# Reading an antibody interface with a Streptomyces thioredoxin family protein

The target, a thioredoxin family protein from Streptomyces: MKYASAVIEVNSVEQFSELLDTEPRLIVMFTATWCGPCRAIKPEFDRQSMEHGTVTFASVDIDRTPELARQFRIRQVPTFFAIVDGEQHDNFSGANWQRLDDMVHYLASH

The starting binder, an antibody Fv: VH: QVQLVQSGAEVQKPGASVKVSCKASGYISVTDRMNWVRQATGQGLEWMGWMSHNGKHTGYAQKFQGRVTLTRNTSISTAYMELTSLRSEDTAVYYCATQTLILSTLTTKLEYWGQGTLVTVSS VL: DIQLTQSPSSLSASVGDSVTITCRASQGIRKYLAWYQQRPGKVPEVLIYAASTLASGVPSRFSGSGSGTDFTLTISSLQPEDVATYYCQKESRRSSTFGQGTRLEIK

Co-folded model of the target and the binder:
């Protein structure tokens, strides 16, 4: 059974670049299928994507799109970035529900 | 190594249009963008707008919205800036410049510049 | 839109001096500020990006600092080739603006 989700799966550097070009409020989760903490927080990420339609939610699987993970210098998963008008405003690592909620509300109010 | 070569100087009358070309050689990343910047004689730099690598997305400074159009022809690696309804105040050197992206910080720089194209608007 | 105000508008200094040029943003721009040098008759060239990161090939006598609204470009041990107009720029993927410029001359 799948939860409803508005999360965009990012599969290339070009696709990511287009999101930077077009999306005013963007949150990006770097994730991996083997990551237990990622699986634990993903339902909350998905749920938040349905509740905050003014924020664009994207995910990057570090194994499917390794060039993005390398260029972002991802050292652990999950890692989250808040992006406003193509600029990085915040980031954090780990399955931290409170930090995720704070980040989403920050993006929704900006 | 990237080189940007622009079309030659132009003289136009008020009310006309001008289209400046910028041909790129060397590698340009899919994350890079072409920017256009102008400079009137003895004046500062004025940003005009950007175009994505594939030409599908553009953004313009509010001052130029409605008068400037950025396009490209990917088969010949050439970007174009068209400015319409020219006025004497549009007399300037027009530069193309590549905006490179540093993904780790999402910061940018205008790294490579064309030689500039003088556009003179006179009656 | 964000406005950038440079100070001073012009300055004159001697070879070997240390000079400082400032750029103030009308609202916070975090680290999204670059510095450009335009020598007489030449195209602009990037000196600094991300407020403090030196561009490739730029001499170490140039440095940038600041965040938020107040930024500085410092040239230590001024050289004759540093005669130029210097511009700050708020850079990002979505929008940009330049300061009005600071003209540097050698006495």
């Amino acid at each position: 059974m799948k939860y409803a989700s508005a999360v965009i799966e990012v599969n290339s550097v070009e696709q990511f670049s287009e999101l930077l070009d077009t999306e005013p409020r963007l949150i990006v989760m770097f994730t991996a299928t083997w990551c237990g903490p990622c699986r634990a927080i993903k339902p909350e990420f998905d749920r938040q994507s349905m509740e905050h339609g003014t924020v664009t939610f994207a995910s990057v699987d570090i194994d499917r799109t390794p060039e993005l993970a390398r260029q972002f210098r991802i050292r652990q998963v999950p890692t989250f970035f808040a992006i406003v008008d193509g600029e990085q405003h915040d980031n954090f690592s780990g399955a931290n529900w409170q930090r995720l909620d704070d980040m989403v509300h920050y993006l929704a109010s900006h | 190594q990237v080189q940007l070569v622009q079309s030659g100087a132009e003289v136009q009358k008020p009310g006309a249009s001008v289209k400046v070309s910028c041909k790129a050689s060397g590698y340009i990343s899919v994350t890079d963008r072409m920017n256009w910047v102008r400079q009137a004689t003895g004046q500062g730099l004025e940003w005009m707008g950007w175009m994505s690598h594939n030409g599908k997305h553009t953004g313009y400074a509010q001052k130029f919205q409605g008068r400037v159009t950025l396009t490209r022809n990917t088969s010949i690696s050439t970007a174009y800036m068209e400015l319409t309804s020219l006025r004497s105040e549009d007399t300037a050197v027009y530069y193309c410049a590549t905006q490179t992206l540093i993904l780790s910080t999402l910061t940018t720089k205008l790294e490579y510049w064309g030689q500039g194209t003088l556009v003179t608007v006179s009656s | 839109d964000i406005q950038l105000t440079q100070s001073p508008s012009s300055l004159s200094a001697s070879v070997g001096d240390s000079v400082t040029i400032t750029c103030r943003a009308s609202q916070g721009i975090r680290k999204y500020l670059a510095w450009y040098q335009q020598r007489p008759g030449k195209v602009p060239e990037v000196l600094i990006y991300a407020a403090s990161t030196l561009a490739s090939g730029v001499p170490s006598r140039f440095s940038g600092s600041g965040s938020g609204t107040d930024f500085t470009l410092t040239i230590s041990s001024l050289q004759p080739e540093d005669v130029a107009t210097y511009y700050c720029q708020k850079e990002s993927r979505r929008s940009s603006t330049f300061g009005q410029g600071t003209r540097l001359e050698i006495k």

Binder residues carry a VH or VL label and are numbered sequentially along each chain, not by an antibody scheme; unlabelled residues are the target's. Every structure and binding outcome here is a computed prediction, not a measurement.

The site combines a hydrophobic patch (Phe16, Leu20, Phe72, Ile83) with many acidic residues, including Asp21, Asp85 and Glu87, and the basic Arg73. Initially, VH Leu103 and VH Leu106 of CDR-H3 cover the patch. VH Arg33 and VL Arg93 form salt bridges with Asp21, VL Arg94 with Asp85, and VL Lys90 with Glu87. Each step mutates the incumbent, the best design so far.

## Step 1

At first pass, VH V30R, VH R33Y and VL Y32W seem to hurt predicted binding badly.

In CDR-H1, VH Arg30 gains a salt bridge to Glu14, while VH Tyr33 replaces the Asp21 bridge with a hydrogen bond. In CDR-L1, VL Trp32 bonds to Glu87 but gives up the tyrosine's bond to the Gln88 backbone. VH Leu106 also loses Leu20, so the damage may be distributed. The starting design stays.

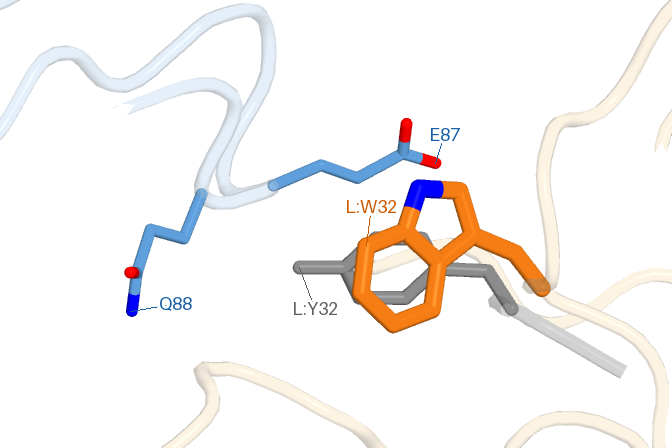
VL Y32W beside Glu87 and Gln88, with the old side chain gray, the new one orange and target residues blue. Only one of the repeated predictions is pictured each time, with dashes for its possible hydrogen bonds; the discussion ignores those that don't recur across predictions.

## Step 2

The variant with VH L103F, VL Y32D and VL S92T is predicted to engage the target far less strongly than the incumbent.

VH Phe103 adds Leu68 to the leucine's contacts, and VL Thr92 in CDR-L3 settles against Glu87. However, VL Asp32 loses the Gln88 bond and puts a negative charge beside Glu87. Repulsion plausibly outweighs the extra packing, and nothing is kept.

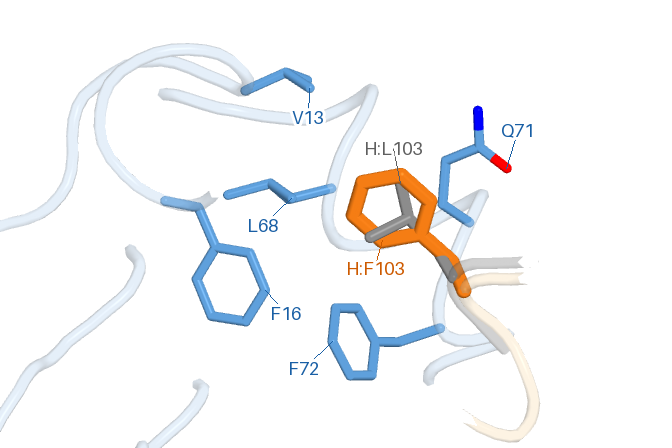
VH L103F among Phe16, Leu68, Gln71 and Phe72.

## Step 3

With VH R33L, VH L103H, VH L106F and VL R30I, the modelled interaction is severely undermined.

VH Leu33 cannot bridge to Asp21, and VL Ile30 in CDR-L1 loses the arginine's hydrogen bond to the His89 backbone. VH His103 bonds to Gln71 but leaves Phe16, which the bulkier VH Phe106 now reaches. These effects cannot be separated, and all four mutations are dropped.

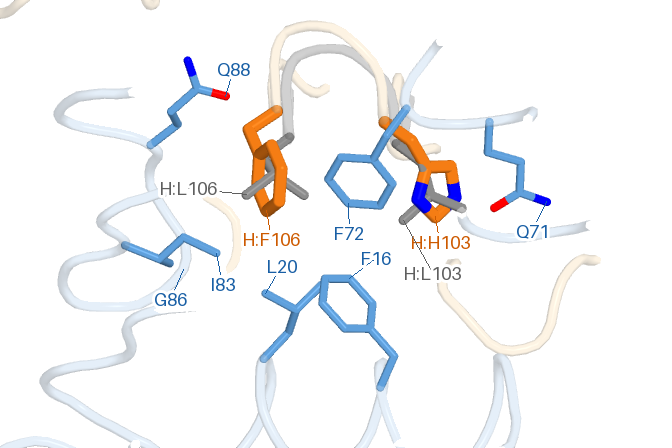
VH L106F and VH L103H with Phe16, Leu20, Gln71, Phe72 and Ile83.

## Step 4

It seems that VH L103F, VH L106R, VL E91D and VL R94H, placed in the incumbent, are highly unfavorable to predicted binding.

VH Arg106 bonds to Gln88 and the Phe72 backbone but abandons Leu20 and Ile83, suggesting that charge suits this patch poorly. VL His94 loses the Asp85 salt bridge, VH Phe103 loses Phe16, and VL Asp91 remains peripheral. The incumbent holds.

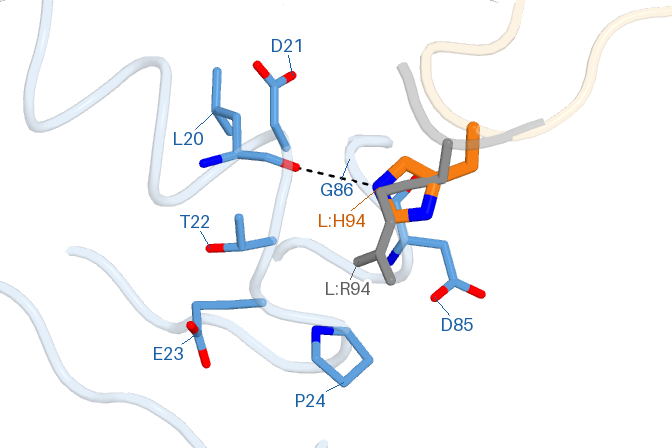
VL R94H near Leu20, Asp21, Glu23 and Asp85.

## Step 5

Taken as a set, VH H57S, VH L106M and VL Y32F may well make binding less tight than the incumbent's, according to the prediction.

In CDR-H2, VH Ser57 exchanges contact with Glu18 and Thr22 for Asp21. VH Met106 retains the leucine's partners and adds Glu87. VL Phe32 still rests on Glu87 but lacks the hydroxyl that bonds to Gln88, one possible cost. The set is discarded.

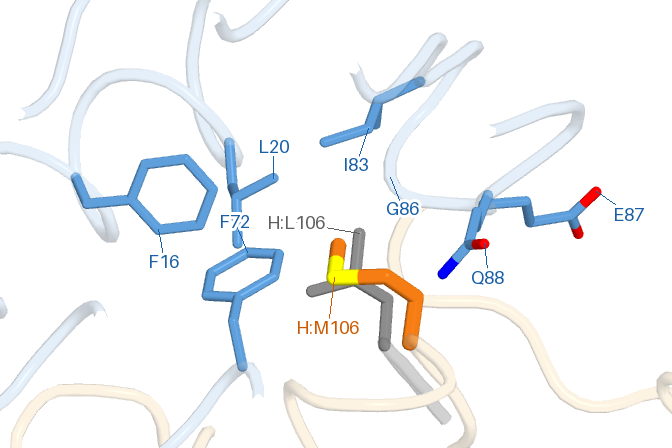
VH L106M against Leu20, Phe72, Ile83, Glu87 and Gln88.

## Step 6

Note that VL Y32D, VL S92D and VL R94E are expected to weaken the complex greatly.

All three bring carboxylates toward an acidic surface. VL Asp32 sits near Glu87, while VL Asp92 and VL Glu94 find no lasting partner. The bridges from VL Arg94 to Asp85 and VL Lys90 to Glu87 disappear. Charge repulsion is the natural reading, and none is retained.

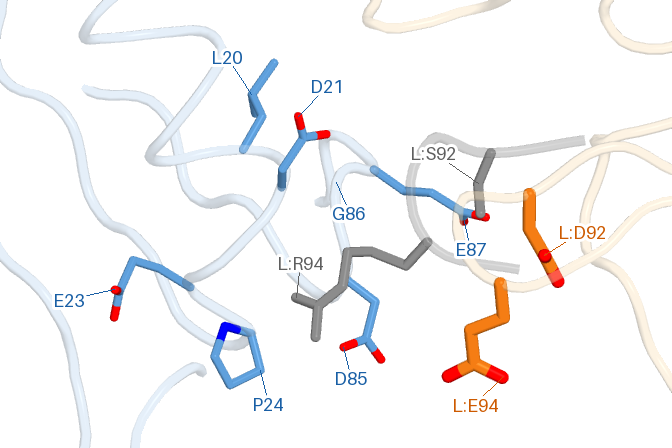
VL R94E and VL S92D with Asp21, Asp85 and Glu87.

## Step 7

On a quick look, VH R33L, VL Y32N and VL S92N seem roughly neutral for predicted binding.

VH Leu33 again forfeits the Asp21 bridge. Both asparagines, however, hydrogen-bond to Glu87, and VL Asn92 also bonds to the Asp85 backbone. Amides can donate hydrogen bonds where similarly sized aspartates cannot, so gains may offset the loss. The incumbent is unchanged.

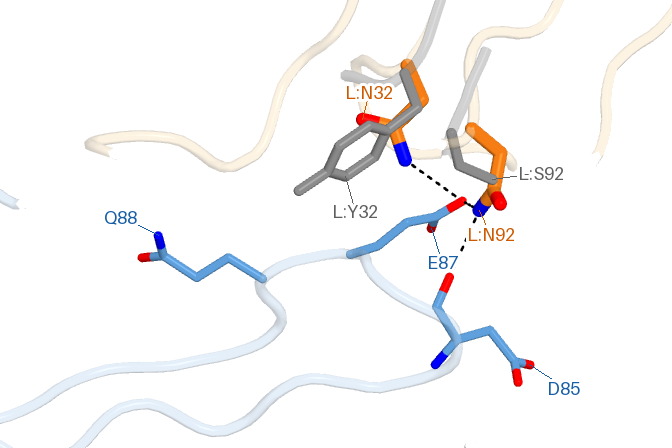
VL S92N and VL Y32N beside Asp85, Glu87 and Gln88.

## Step 8

The variant with VH L103P, VH L106M, VL Y32S and VL S92R is computed to engage the target much less strongly than the incumbent.

VL Arg92 gains a salt bridge to Glu87, but VL Lys90 loses its own. VL Ser32 bonds to Glu87 without the tyrosine's packing or Gln88 bond. VH Met106 keeps the leucine's contacts, while VH Pro103 loses Phe16 and may constrain the loop. Nothing carries forward.

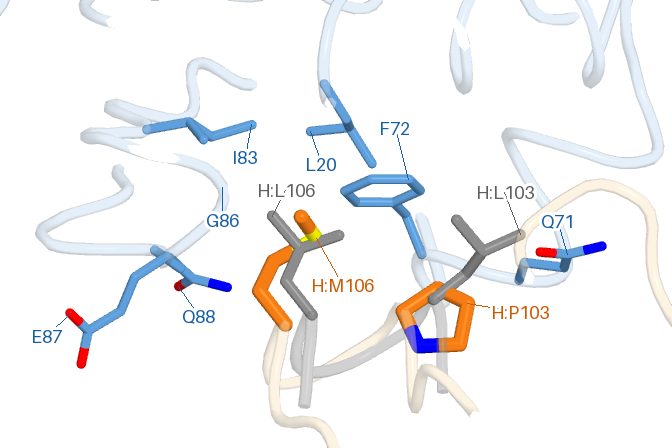
VH L106M and VH L103P with Leu20, Gln71, Phe72 and Ile83.

## Step 9

Owing to VH R33P, VH L103E, VH T105W and VL R30F, the predicted interaction is sharply undermined.

VH Trp105 spreads across the hydrophobic patch, whereas the threonine only grazes Gln88, and VH Glu103 leaves the patch to pair with Arg73. Meanwhile, VH Pro33 loses Asp21 and VL Phe30 loses His89. Extensive new packing apparently fails to repay these losses, so the incumbent stays.

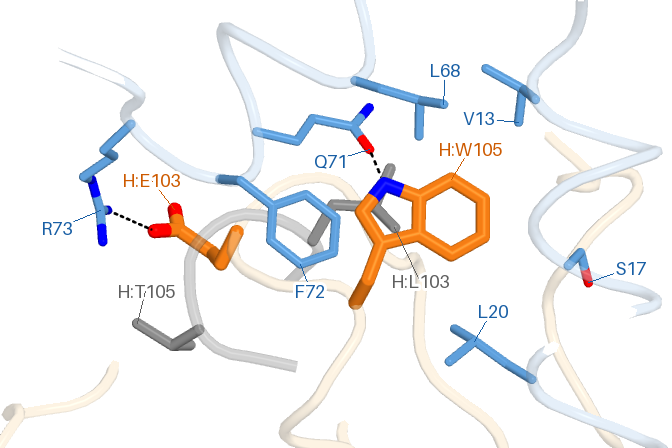
VH T105W and VH L103E with Leu20, Gln71, Phe72 and Arg73, the old binder laid onto the new pose.

## Step 10

Placed in the incumbent, VH L101Y, VH L103V, VH L106E and VL Y32E appear very unfavorable to modelled binding.

The variant cannot be positioned reliably on the target, so contacts offer no explanation. In the earlier arrangement, VH Glu106 would face hydrophobic residues and VL Glu32 would face Glu87, both plausible liabilities. The mutations are dropped.

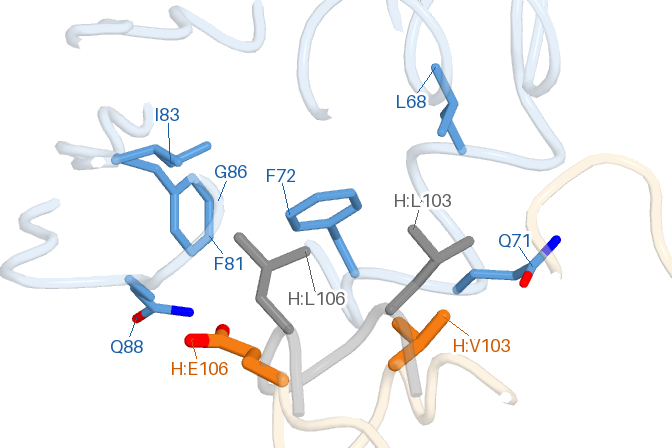
VH L106E and VH L103V near Gln71, Phe72 and Ile83, the variant laid onto the earlier design's pose.

## Step 11

On its own, the variant with VH T31E, VH T105S, VL S92D and VL R94N may well bind far less tightly than the incumbent, as modelled.

VL Asn94 loses the arginine's backbone bonds and Asp85 bridge, while VL Asp92 brings negative charge near Glu87. Both probably worsen the electrostatic match. VH Glu31 touches Val13 instead of Ser17, and VH Ser105 stays marginal. None is kept.

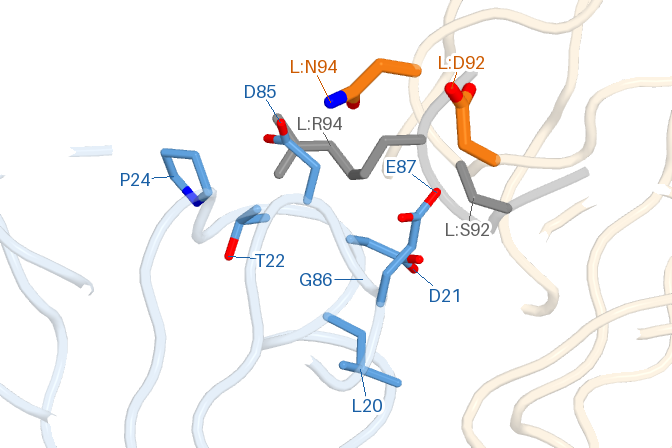
VL R94N and VL S92D near Asp21, Asp85 and Glu87.

## Step 12

Note that VH L103I, VH T105W and VL R93T are expected to leave the complex about as stable as before.

VH Ile103 stays on the patch, trading Phe16 for Leu68, and VH Leu106 picks up Phe16. This time VH Trp105 only brushes Gln88, showing how contacts depend on context. VL Thr93 loses the Ser17 bond and Asp21 bridge; the contacts do not clearly explain why that is tolerated. The incumbent remains.

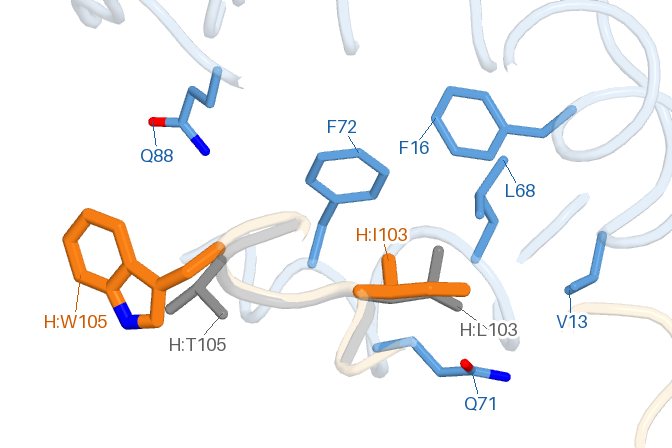
VH L103I and VH T105W with Phe16, Leu68, Phe72 and Gln88.

## Step 13

At first pass, VH R33H, VH S104A and VL R94K seem to help predicted binding.

VH His33 replaces the Asp21 salt bridge with a hydrogen bond. VH Ala104 preserves the Arg73 contact and the backbone bond to Gln71, which needs no serine hydroxyl. VL Lys94 stays positive and touches Asp21, but loses the arginine's backbone bonds and Asp85 bridge. These contacts do not account for the gain. All three mutations enter the new incumbent.

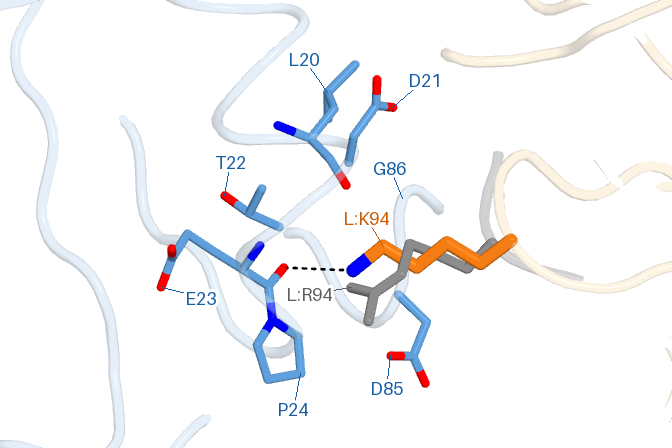
VL R94K beside Asp21, Glu23 and Asp85.

## Step 14

The variant with VH H57N, VH L101I, VH I102D and VL R93Y is predicted to engage the target more strongly than the incumbent.

VH Asp102 turns an idle position into a salt bridge with Arg73. VH Asn57 keeps a hydrogen bond to Glu18, leaves Thr22 and adds a bond to Asp21. VL Tyr93 retains the Ser17 bond, converts the Asp21 bridge into a hydrogen bond, and lies against Leu20 and Gly86. VH Ile101 stays peripheral, and VH Leu103 loses Phe16. The added bonds and packing plausibly help, though no mutation can be credited alone. All four carry forward.

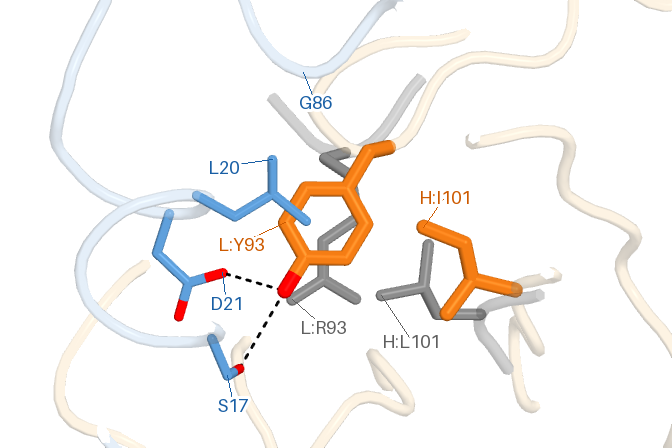
VL R93Y and VH L101I with Ser17, Leu20, Asp21 and Gly86.

## Step 15

With VH S52T, VH L103Y, VH L106G and VL R30K, the computed interaction is heavily undermined.

VH Gly106 has no side chain to cover Leu20 and Ile83, and VL Lys30 loses the arginine's bonds to His89 and the target's Tyr106. VH Thr52 meets Asp21, while VH Asn57 loses its hydrogen bonds. VH Tyr103 covers more of the patch, apparently without compensating. The incumbent stands.

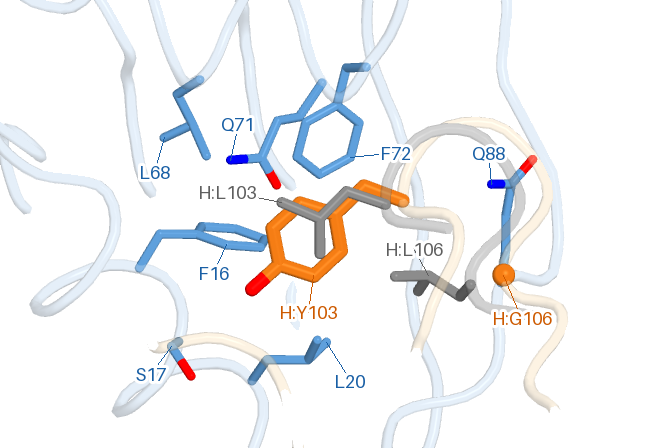
VH L103Y and VH L106G among Phe16, Leu20, Leu68, Phe72 and Gln88.

## The resulting design

The best design comes from step 14 and carries VH R33H, H57N, L101I, I102D and S104A with VL R93Y and R94K. It is predicted to bind far better than the start, with a confidently modelled interface.

Its sequence: VH: QVQLVQSGAEVQKPGASVKVSCKASGYISVTDHMNWVRQATGQGLEWMGWMSHNGKNTGYAQKFQGRVTLTRNTSISTAYMELTSLRSEDTAVYYCATQTIDLATLTTKLEYWGQGTLVTVSS VL: DIQLTQSPSSLSASVGDSVTITCRASQGIRKYLAWYQQRPGKVPEVLIYAASTLASGVPSRFSGSGSGTDFTLTISSLQPEDVATYYCQKESYKSSTFGQGTRLEIK

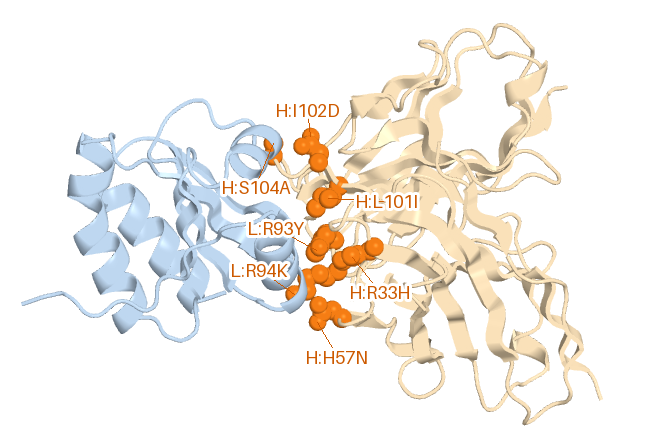
The final complex, with the target pale blue, the binder pale orange and side chains that differ from the start as orange spheres.

## What this target wants

Because mutations always come in groups here, these preferences are inferences. On the hydrophobic patch, the predictions favor leucine at VH 106 and leucine or isoleucine at VH 103, with a small VH 104 whose backbone bonds to Gln71. Aspartate at VH 102 suits neighboring Arg73.

Around Asp21, they favor hydrogen-bond donors: VH His33, VH Asn57 and VL Tyr93. A salt bridge to that residue appears optional. Along the stretch from Asp85 to His89, they favor VL Arg30, VL Lys90, a positive side chain at VL 94, and VL Tyr32, although paired asparagines at VL 32 and VL 92 are tolerated.

The predictions argue against acids at VL 32, 92 or 94, against charge or glycine at VH 106, and against giving up established polar contacts for bulkier packing.